# Side-chain swaps in a nanobody against a Fusobacterium single-stranded DNA-binding protein

A phenylalanine ends the chain of the target, the single-stranded DNA-binding protein of an uncultured Fusobacterium species. The starting nanobody is modelled against this aromatic tail, a nearby helix and a strand. All structures and outcomes described here come from computation, and none has been measured.

Target: MNKTIFTGRLVKDVEFKDGEKKYARFTIAVNEKVGDKTNVYYANHIAFGPLAELVSKYLKKGSKVLVEGKFTQNQDKDKRDQISFVAEKVEFLDPKDKTQENGEFPF

Starting nanobody: QVQLVESGGGLVQAGGSLRLSCAASGITFSKNNMGWYRQAPGKERELVAGISSKGLMTYYADSVKGRFTISRDNAKNTVYLQMNSLKPEDTAVYYCAAIPLSDRRVRYWGQGTQVTVSS

A model of the two together, with the target as the first chain:
């Protein structure tokens, strides 16, 4: 099993590439309370195909989401391991007044 | 002619579960986002849960997060709402809704199914 589930807010707008291969990159800030401290971890995600289109259209800096995905790891040109997550499903977590303005469906 | 037909409503005790189904006909189901709305007496209709046309993006109202799960089966032209840990405040008529990808507004409504949660 290779499954990840994170909640967090986008740290910047989605980077979208609409070429022969559609993909999107986005990073969420994941907060974790440990005792009296809150640690923040940055989870780098890539989405492909239809999900890439959805996240690029409907998510922006500050959007709160739950992302289901999988762990991946590649080496960069300096032979350092780069950890990223492939997004598979996304849930909006923003309050309904932010997602249903003027009676619109969230997506 | 478009039809959305809900089923699975009824009377259930608090803490119980129900699964709503909505069978769609007369639309290209895979080109519609789907939603479940509800309306309690004296209240406005509110969005409970939404799901994108391929099931890759979802939304839940705060009042149902962690208890309700929306899903869809495009081969059966059907959208579902699994409702767990039901509370009396979930009592309402539940409506299936279809949202064409271009509009972000409900184009088609079902007739609704009553859900009643007793304490």
């Amino acid at each position: 099993m290779n499954k990840t589930i994170f909640t967090g807010r986008l740290v910047k707008d989605v980077e979208f590439k609409d070429g022969e291969k559609k993909y999107a990159r986005f990073t969420i800030a994941v907060n974790e309370k440990v005792g009296d401290k809150t640690n923040v971890y940055y989870a780098n995600h890539i989405a492909f195909g239809p999900l890439a289109e959805l996240v690029s259209k409907y998510l922006k800096k500050g959007s709160k989401v739950l992302v289901e995905g999988k762990f991946t790891q590649n080496q960069d040109k300096d032979k350092r391991d780069q950890i990223s997550f492939v997004a598979e499903k996304v849930e909006f977590l923003d309050p309904k007044d932010k997602t249903q303005e003027n009676g619109e469906f969230p997506f | 002619q478009v039809q959305l037909v809900e089923s699975g409503g009824g009377l259930v005790q608090a803490g119980g579960s129900l699964r709503l189904s909505c069978a769609a006909s007369g639309i290209t189901f895979s080109k519609n986002n789907m939603g479940w709305y509800r309306q309690a007496p004296g209240k406005e209709r509110e969005l409970v849960a939404g799901i994108s046309s391929k099931g890759l993006m979802t939304y839940y109202a705060d009042s149902v997060k962690g208890r309700f799960t929306i899903s869809r089966d495009n081969a059966k032209n059907t959208v579902y709402l699994q409702m767990n840990s039901l509370k009396p405040e979930d009592t309402a008529v539940y409506y299936c809704a279809a949202i064409p990808l271009s509009d972000r507004r409900v184009r088609y409504w079902g007739q609704g199914t009553q859900v009643t949660v007793s304490s």

Numbering runs sequentially along each chain, not by an antibody scheme, and swaps always refer to the binder. Initially, its CDR2 loop pairs with the target strand at V90 and F92 and leans on the helix around L54, while CDR1 and CDR3 meet the target tail, F105 to F107.

## Trial 1: R104Y

In CDR3, R104 rests against target Y58 and hydrogen-bonds to the tail backbone at F105 and P106. Per the model, binding after R104Y moves downward from the starting design. The variant cannot be placed reliably, so a loss of those bonds is only a possible cause.

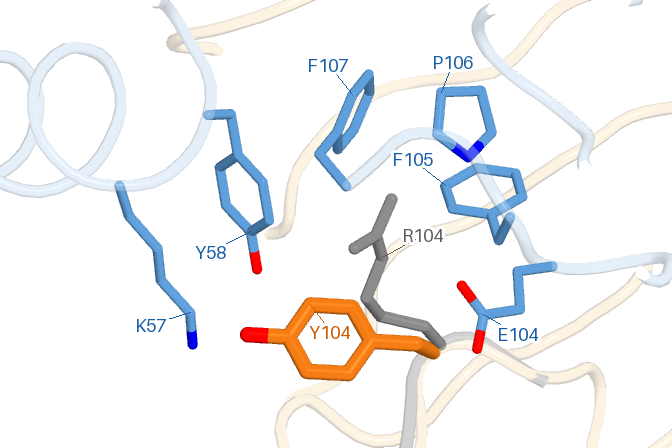
R104Y laid onto the earlier pose, with the old side chain gray, the new one orange and target residues, including Y58 and F105, blue. Each close-up shows one of several predicted models, with close polar atoms joined by dashes; some don't hold up in repeat predictions, and the text doesn't count them.

## Trial 2: S52D+T58S

In CDR2, S52 touches target F107, and T58 pairs through its backbone with target V90 and F92. With S52D+T58S applied, predicted binding is enhanced, and both swaps carry forward. S58 preserves the pairing, while D52 and binder L56 gain contact with target L54. Closer packing on the helix may explain the gain, though this trial isolates neither swap.

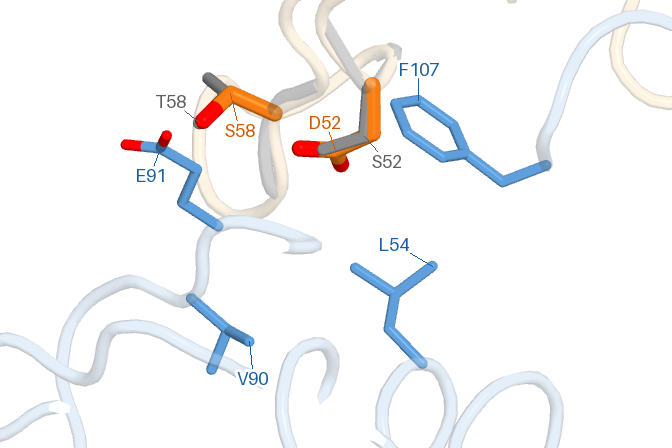
S52D+T58S beside target L54, V90 and F107.

## Trial 3: G35W

G35 in CDR1 only grazes target F105. Versus the running best, the G35W variant is predicted to be about as good a binder, and it is not kept. Tryptophan reaches all three tail residues, but binder N33, L47 and Y59 each give up a tail contact as others form. The gains and losses may cancel.

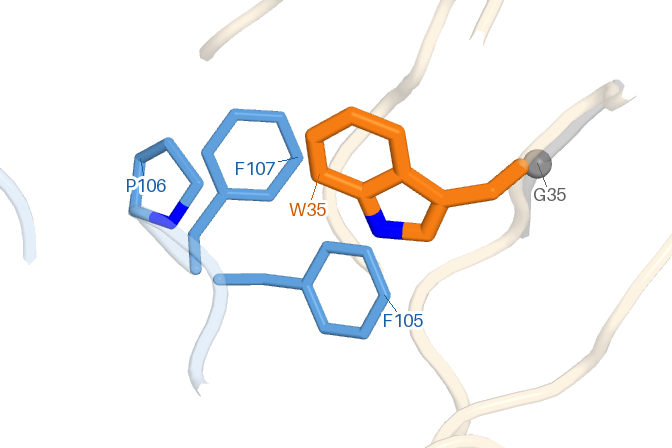
G35W beside target F105, P106 and F107.

## Trial 4: K54Y

K54 in CDR2 lies against target P50, at the start of the helix. Modelled binding after K54Y moves upward, giving a new running best. Tyrosine keeps the same partner, and its flat ring plausibly fits proline better than a flexible, charged chain does.

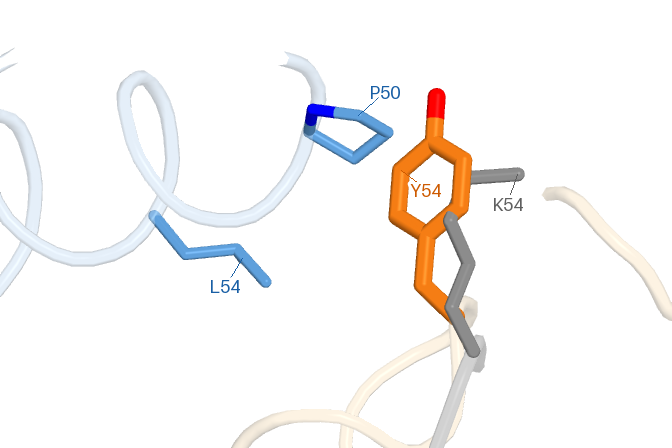
K54Y beside target P50 and L54.

## Trial 5: Y59N

Y59 in CDR2 contacts target P106. With Y59N applied, computed binding is roughly maintained, and the running best stands. Asparagine touches target F92 as well as P106, while binder R104 leaves target Y58, perhaps an even trade.

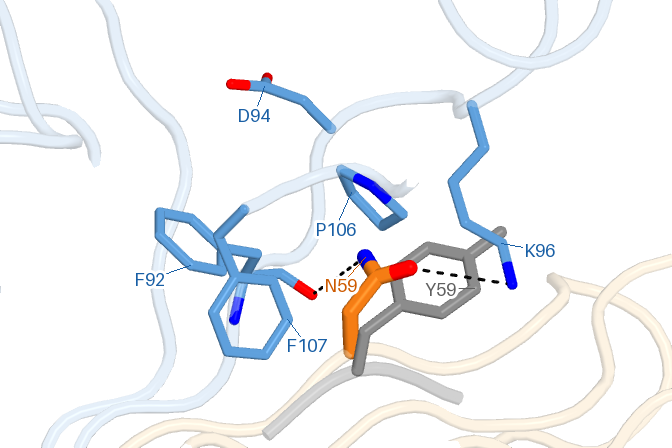
Y59N beside target F92, K96 and P106.

## Trial 6: N33Y+R104E

N33 in CDR1 touches target F105 and F107, bonding to the latter's backbone. Binder R104 contacts target Y58, E104 and the F105 backbone. The N33Y+R104E variant is predicted to be much weaker than the running best. Both new residues hydrogen-bond to target Y58, and the glutamate forms a salt bridge with target K57, but binder L47 and D52 lose earlier tail contacts. The new polar bonds apparently cannot pay for the rearrangement.

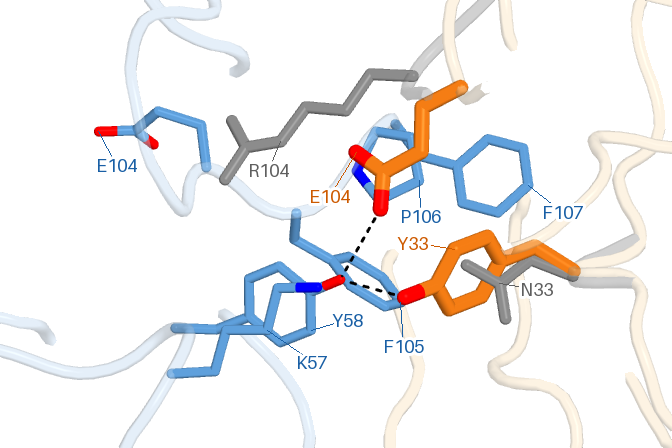
N33Y+R104E beside target K57, Y58 and F107, with the old binder laid onto the new pose.

## Trial 7: G50A+L56V

In CDR2, G50 skims target F105 and F107, while L56 touches target P50 and L51 and pairs with the V90 backbone. Per the model, binding after G50A+L56V falls far below the running best. No dependable pose emerges. The added methyl may crowd the tail, or the shorter, branched valine may fit the helix poorly.

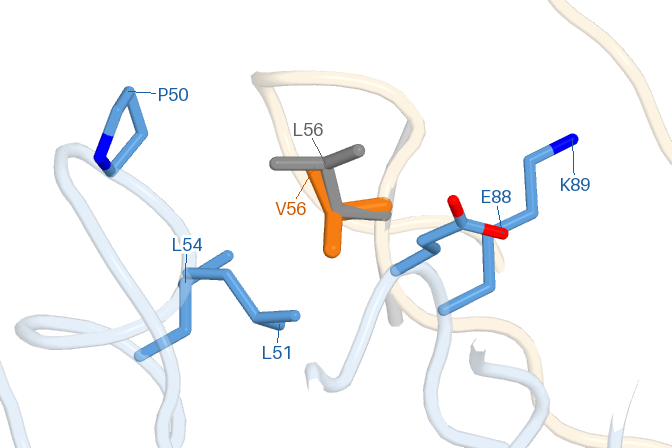
L56V laid onto the earlier pose, beside target P50, L51 and K89.

## Trial 8: V106T

V106 in CDR3 has no persistent target contact. With V106T applied, predicted binding is enhanced, and the swap is retained. Threonine also lacks a steady partner. Elsewhere, binder L47 leaves target P106, and binder R104 exchanges its backbone pairing with target F105 for a hydrogen bond to target Y58, near the likewise positive target K57. The benefit seems indirect, and these contacts do not clearly explain it.

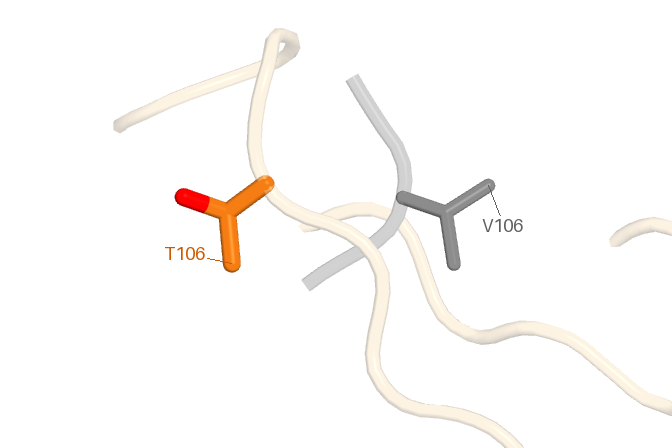
V106T with the old binder laid onto the new pose and no target residue near enough to draw.

## Trial 9: G50R

Binder G50 makes only glancing contact with target F105 and F107. Versus the running best, the G50R variant is expected to be the weaker binder. Arginine packs against both rings and bonds to the target F107 backbone, but confining a large, charged group here may cost more than it returns.

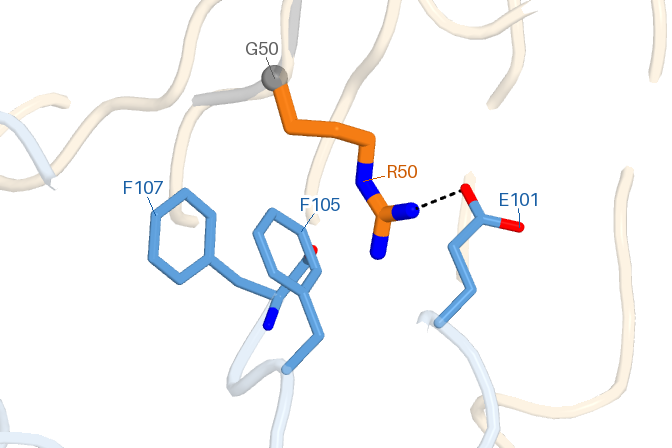
G50R beside target E101, F105 and F107.

## Trial 10: Y59H+I99Q

Binder Y59 now touches target K96 and P106, and I99 in CDR3 sits against target F105. Computed binding after Y59H+I99Q moves sharply downward from the running best. Histidine meets target F92, P106 and F107, while glutamine hardly reaches the tail. Losing the isoleucine's hydrophobic packing, the tyrosine's contact with K96, or both could be responsible.

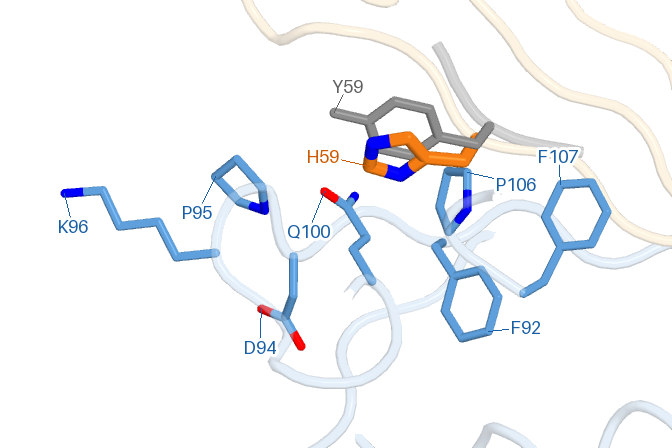
Y59H beside target F92, K96, P106 and F107.

## Trial 11: R104Y

Binder R104 now lies near target K57, hydrogen-bonds to target Y58, and both touches and bonds to target F107. With R104Y applied in this setting, predicted binding is about maintained, and the swap is not adopted. Tyrosine merely brushes target E104, so relief of charge repulsion may offset the lost bonds. The contrast with trial 1 suggests that a swap's effect depends on its surroundings.

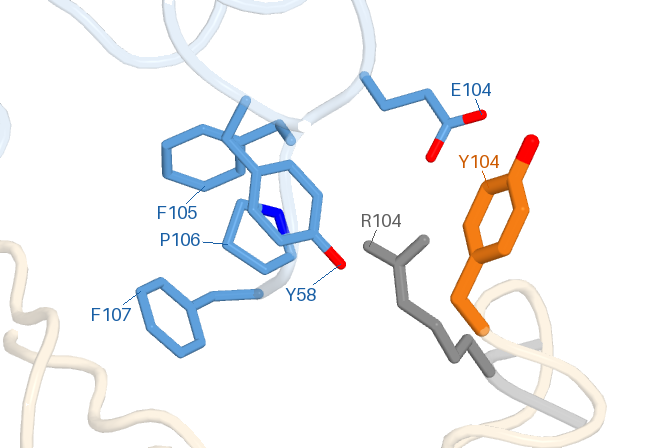
R104Y beside target Y58, E104 and F107.

## Trial 12: Y54M+G55V

In CDR2, Y54 rests on target P50, and G55 just reaches target K89. Versus the running best, the Y54M+G55V variant is modelled as a far weaker binder. Both contacts persist, while target L54 passes from binder D52 to L56. Valine may strain a turn that needs glycine's flexibility, or the aromatic ring may be missed.

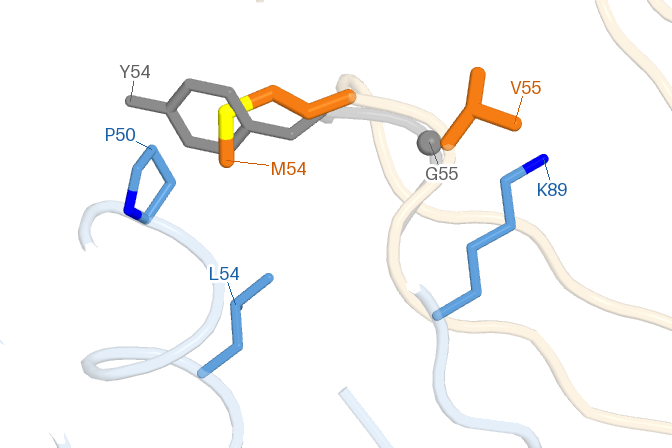
Y54M+G55V beside target P50, L54 and K89.

## Trial 13: D52F+S58R

Binder D52 touches target L54 and F107, and binder S58 pairs with the target strand. Per the model, binding after D52F+S58R drops steeply relative to the running best. The pairing survives, arginine forms a salt bridge with target E68, and phenylalanine adds target Y58, F92 and P106. These contacts do not account for the decline, although crowding is possible.

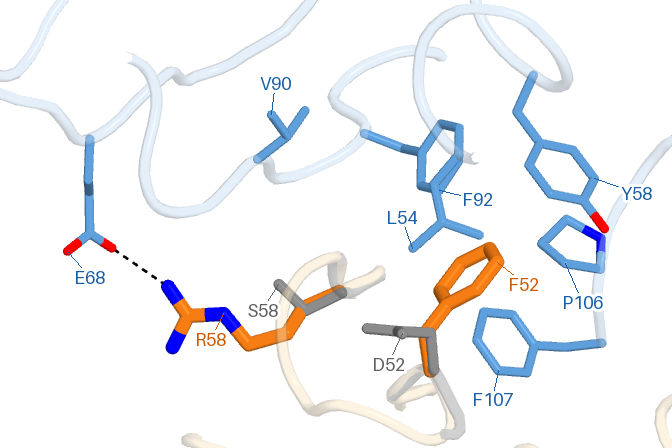
D52F+S58R beside target L54, Y58, E68 and F92.

## Trial 14: Y59N

Binder Y59 contacts target K96 in addition to P106, its partner in trial 5. With Y59N applied to the present running best, predicted binding is greatly reduced. Asparagine touches only target F92. Unlike before, it fails to hold P106, which suggests that tyrosine's reach now matters more.

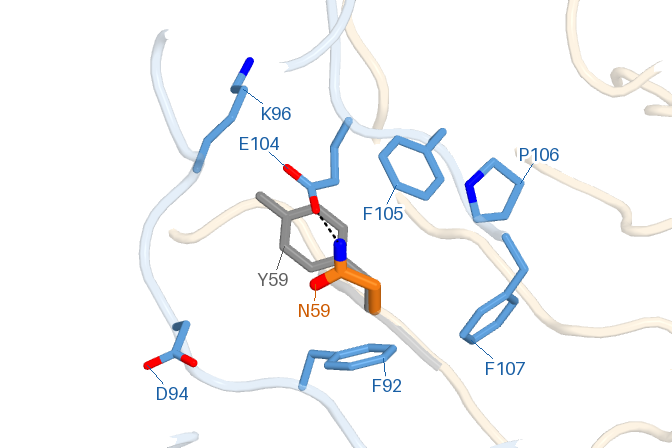
Y59N beside target F92, K96 and P106.

## Trial 15: D52S

Binder D52 lies against target L54 and F107, and this swap restores the original serine. The D52S variant is predicted to bind much more weakly than the running best. Its pose is uncertain, leaving the mechanism open, but the single reversal supports a contribution from aspartate itself.

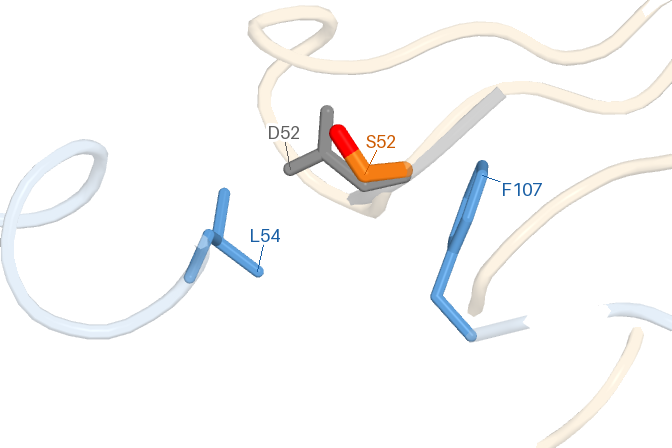
D52S laid onto the earlier pose, beside target L54 and F107.

## Trial 16: R104M

Binder R104 still bonds to target Y58 and F107, with its charge close to target K57. Modelled binding after R104M moves upward, and the variant becomes the running best. Methionine settles on target P106, and binder I99 gains target F107. Tyrosine also removes the charge, without benefit, so the advantage probably involves the fit of a flexible, nonpolar chain.

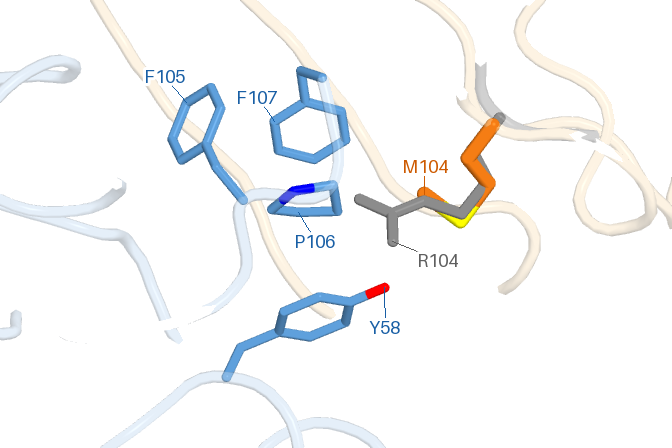
R104M beside target Y58, P106 and F107.

## Trial 17: G50A+D52Y

Binder G50 lightly touches target F107, and binder D52 contacts target L54. With G50A+D52Y applied to the running best, computed binding is severely reduced. Both new side chains meet target F107, and tyrosine also covers L54, Y58 and P106, but binder N33 loses its bond to the tail and binder L47 and Y59 each lose a partner. The added bulk may displace the tail.

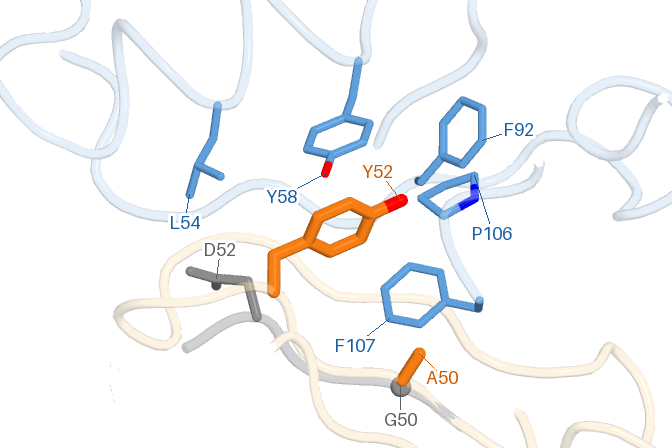
G50A+D52Y beside target L54, Y58, P106 and F107.

## The final design and what the target favors

The best design overall, from trial 16, carries S52D+K54Y+T58S+R104M+V106T. It is confidently placed on the target and predicted to bind far better than the start.

Final nanobody: QVQLVESGGGLVQAGGSLRLSCAASGITFSKNNMGWYRQAPGKERELVAGIDSYGLMSYYADSVKGRFTISRDNAKNTVYLQMNSLKPEDTAVYYCAAIPLSDMRTRYWGQGTQVTVSS

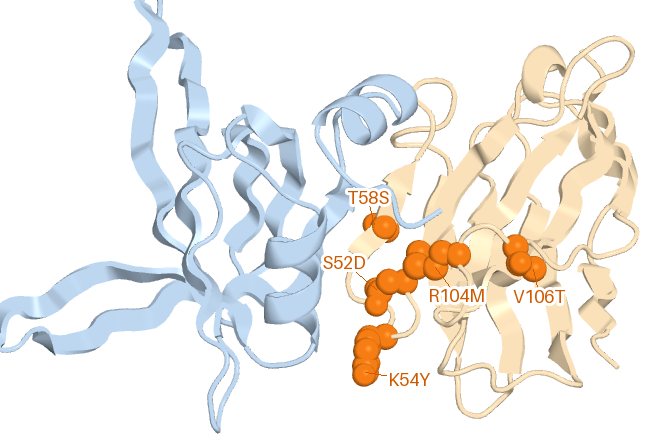
The final complex, with the target pale blue, the binder pale orange and side chains that differ from the start as orange spheres.

The predictions favor a binder whose positions 56 and 58 pair through the backbone with target V90 and F92. Against the target helix, they favor hydrophobic L56 and M57, a compact aspartate at 52 and tyrosine at 54. The target tail is held by binder N33 through a hydrogen bond and by L47, Y59, I99 and M104 through largely nonpolar packing. Threonine is preferred to valine at binder position 106 despite lacking steady contact.

The predictions disfavor enlarging binder G50, placing aromatics at 52 and shortening Y59 in the later designs. Variants that alter binder N33, G55, L56 or I99 also fare poorly, though that evidence, like the evidence against aromatics at 52, comes from paired swaps. Extra contacts and salt bridges are unreliable guides here, and the favored side chains appear to be those that fit without crowding the tail.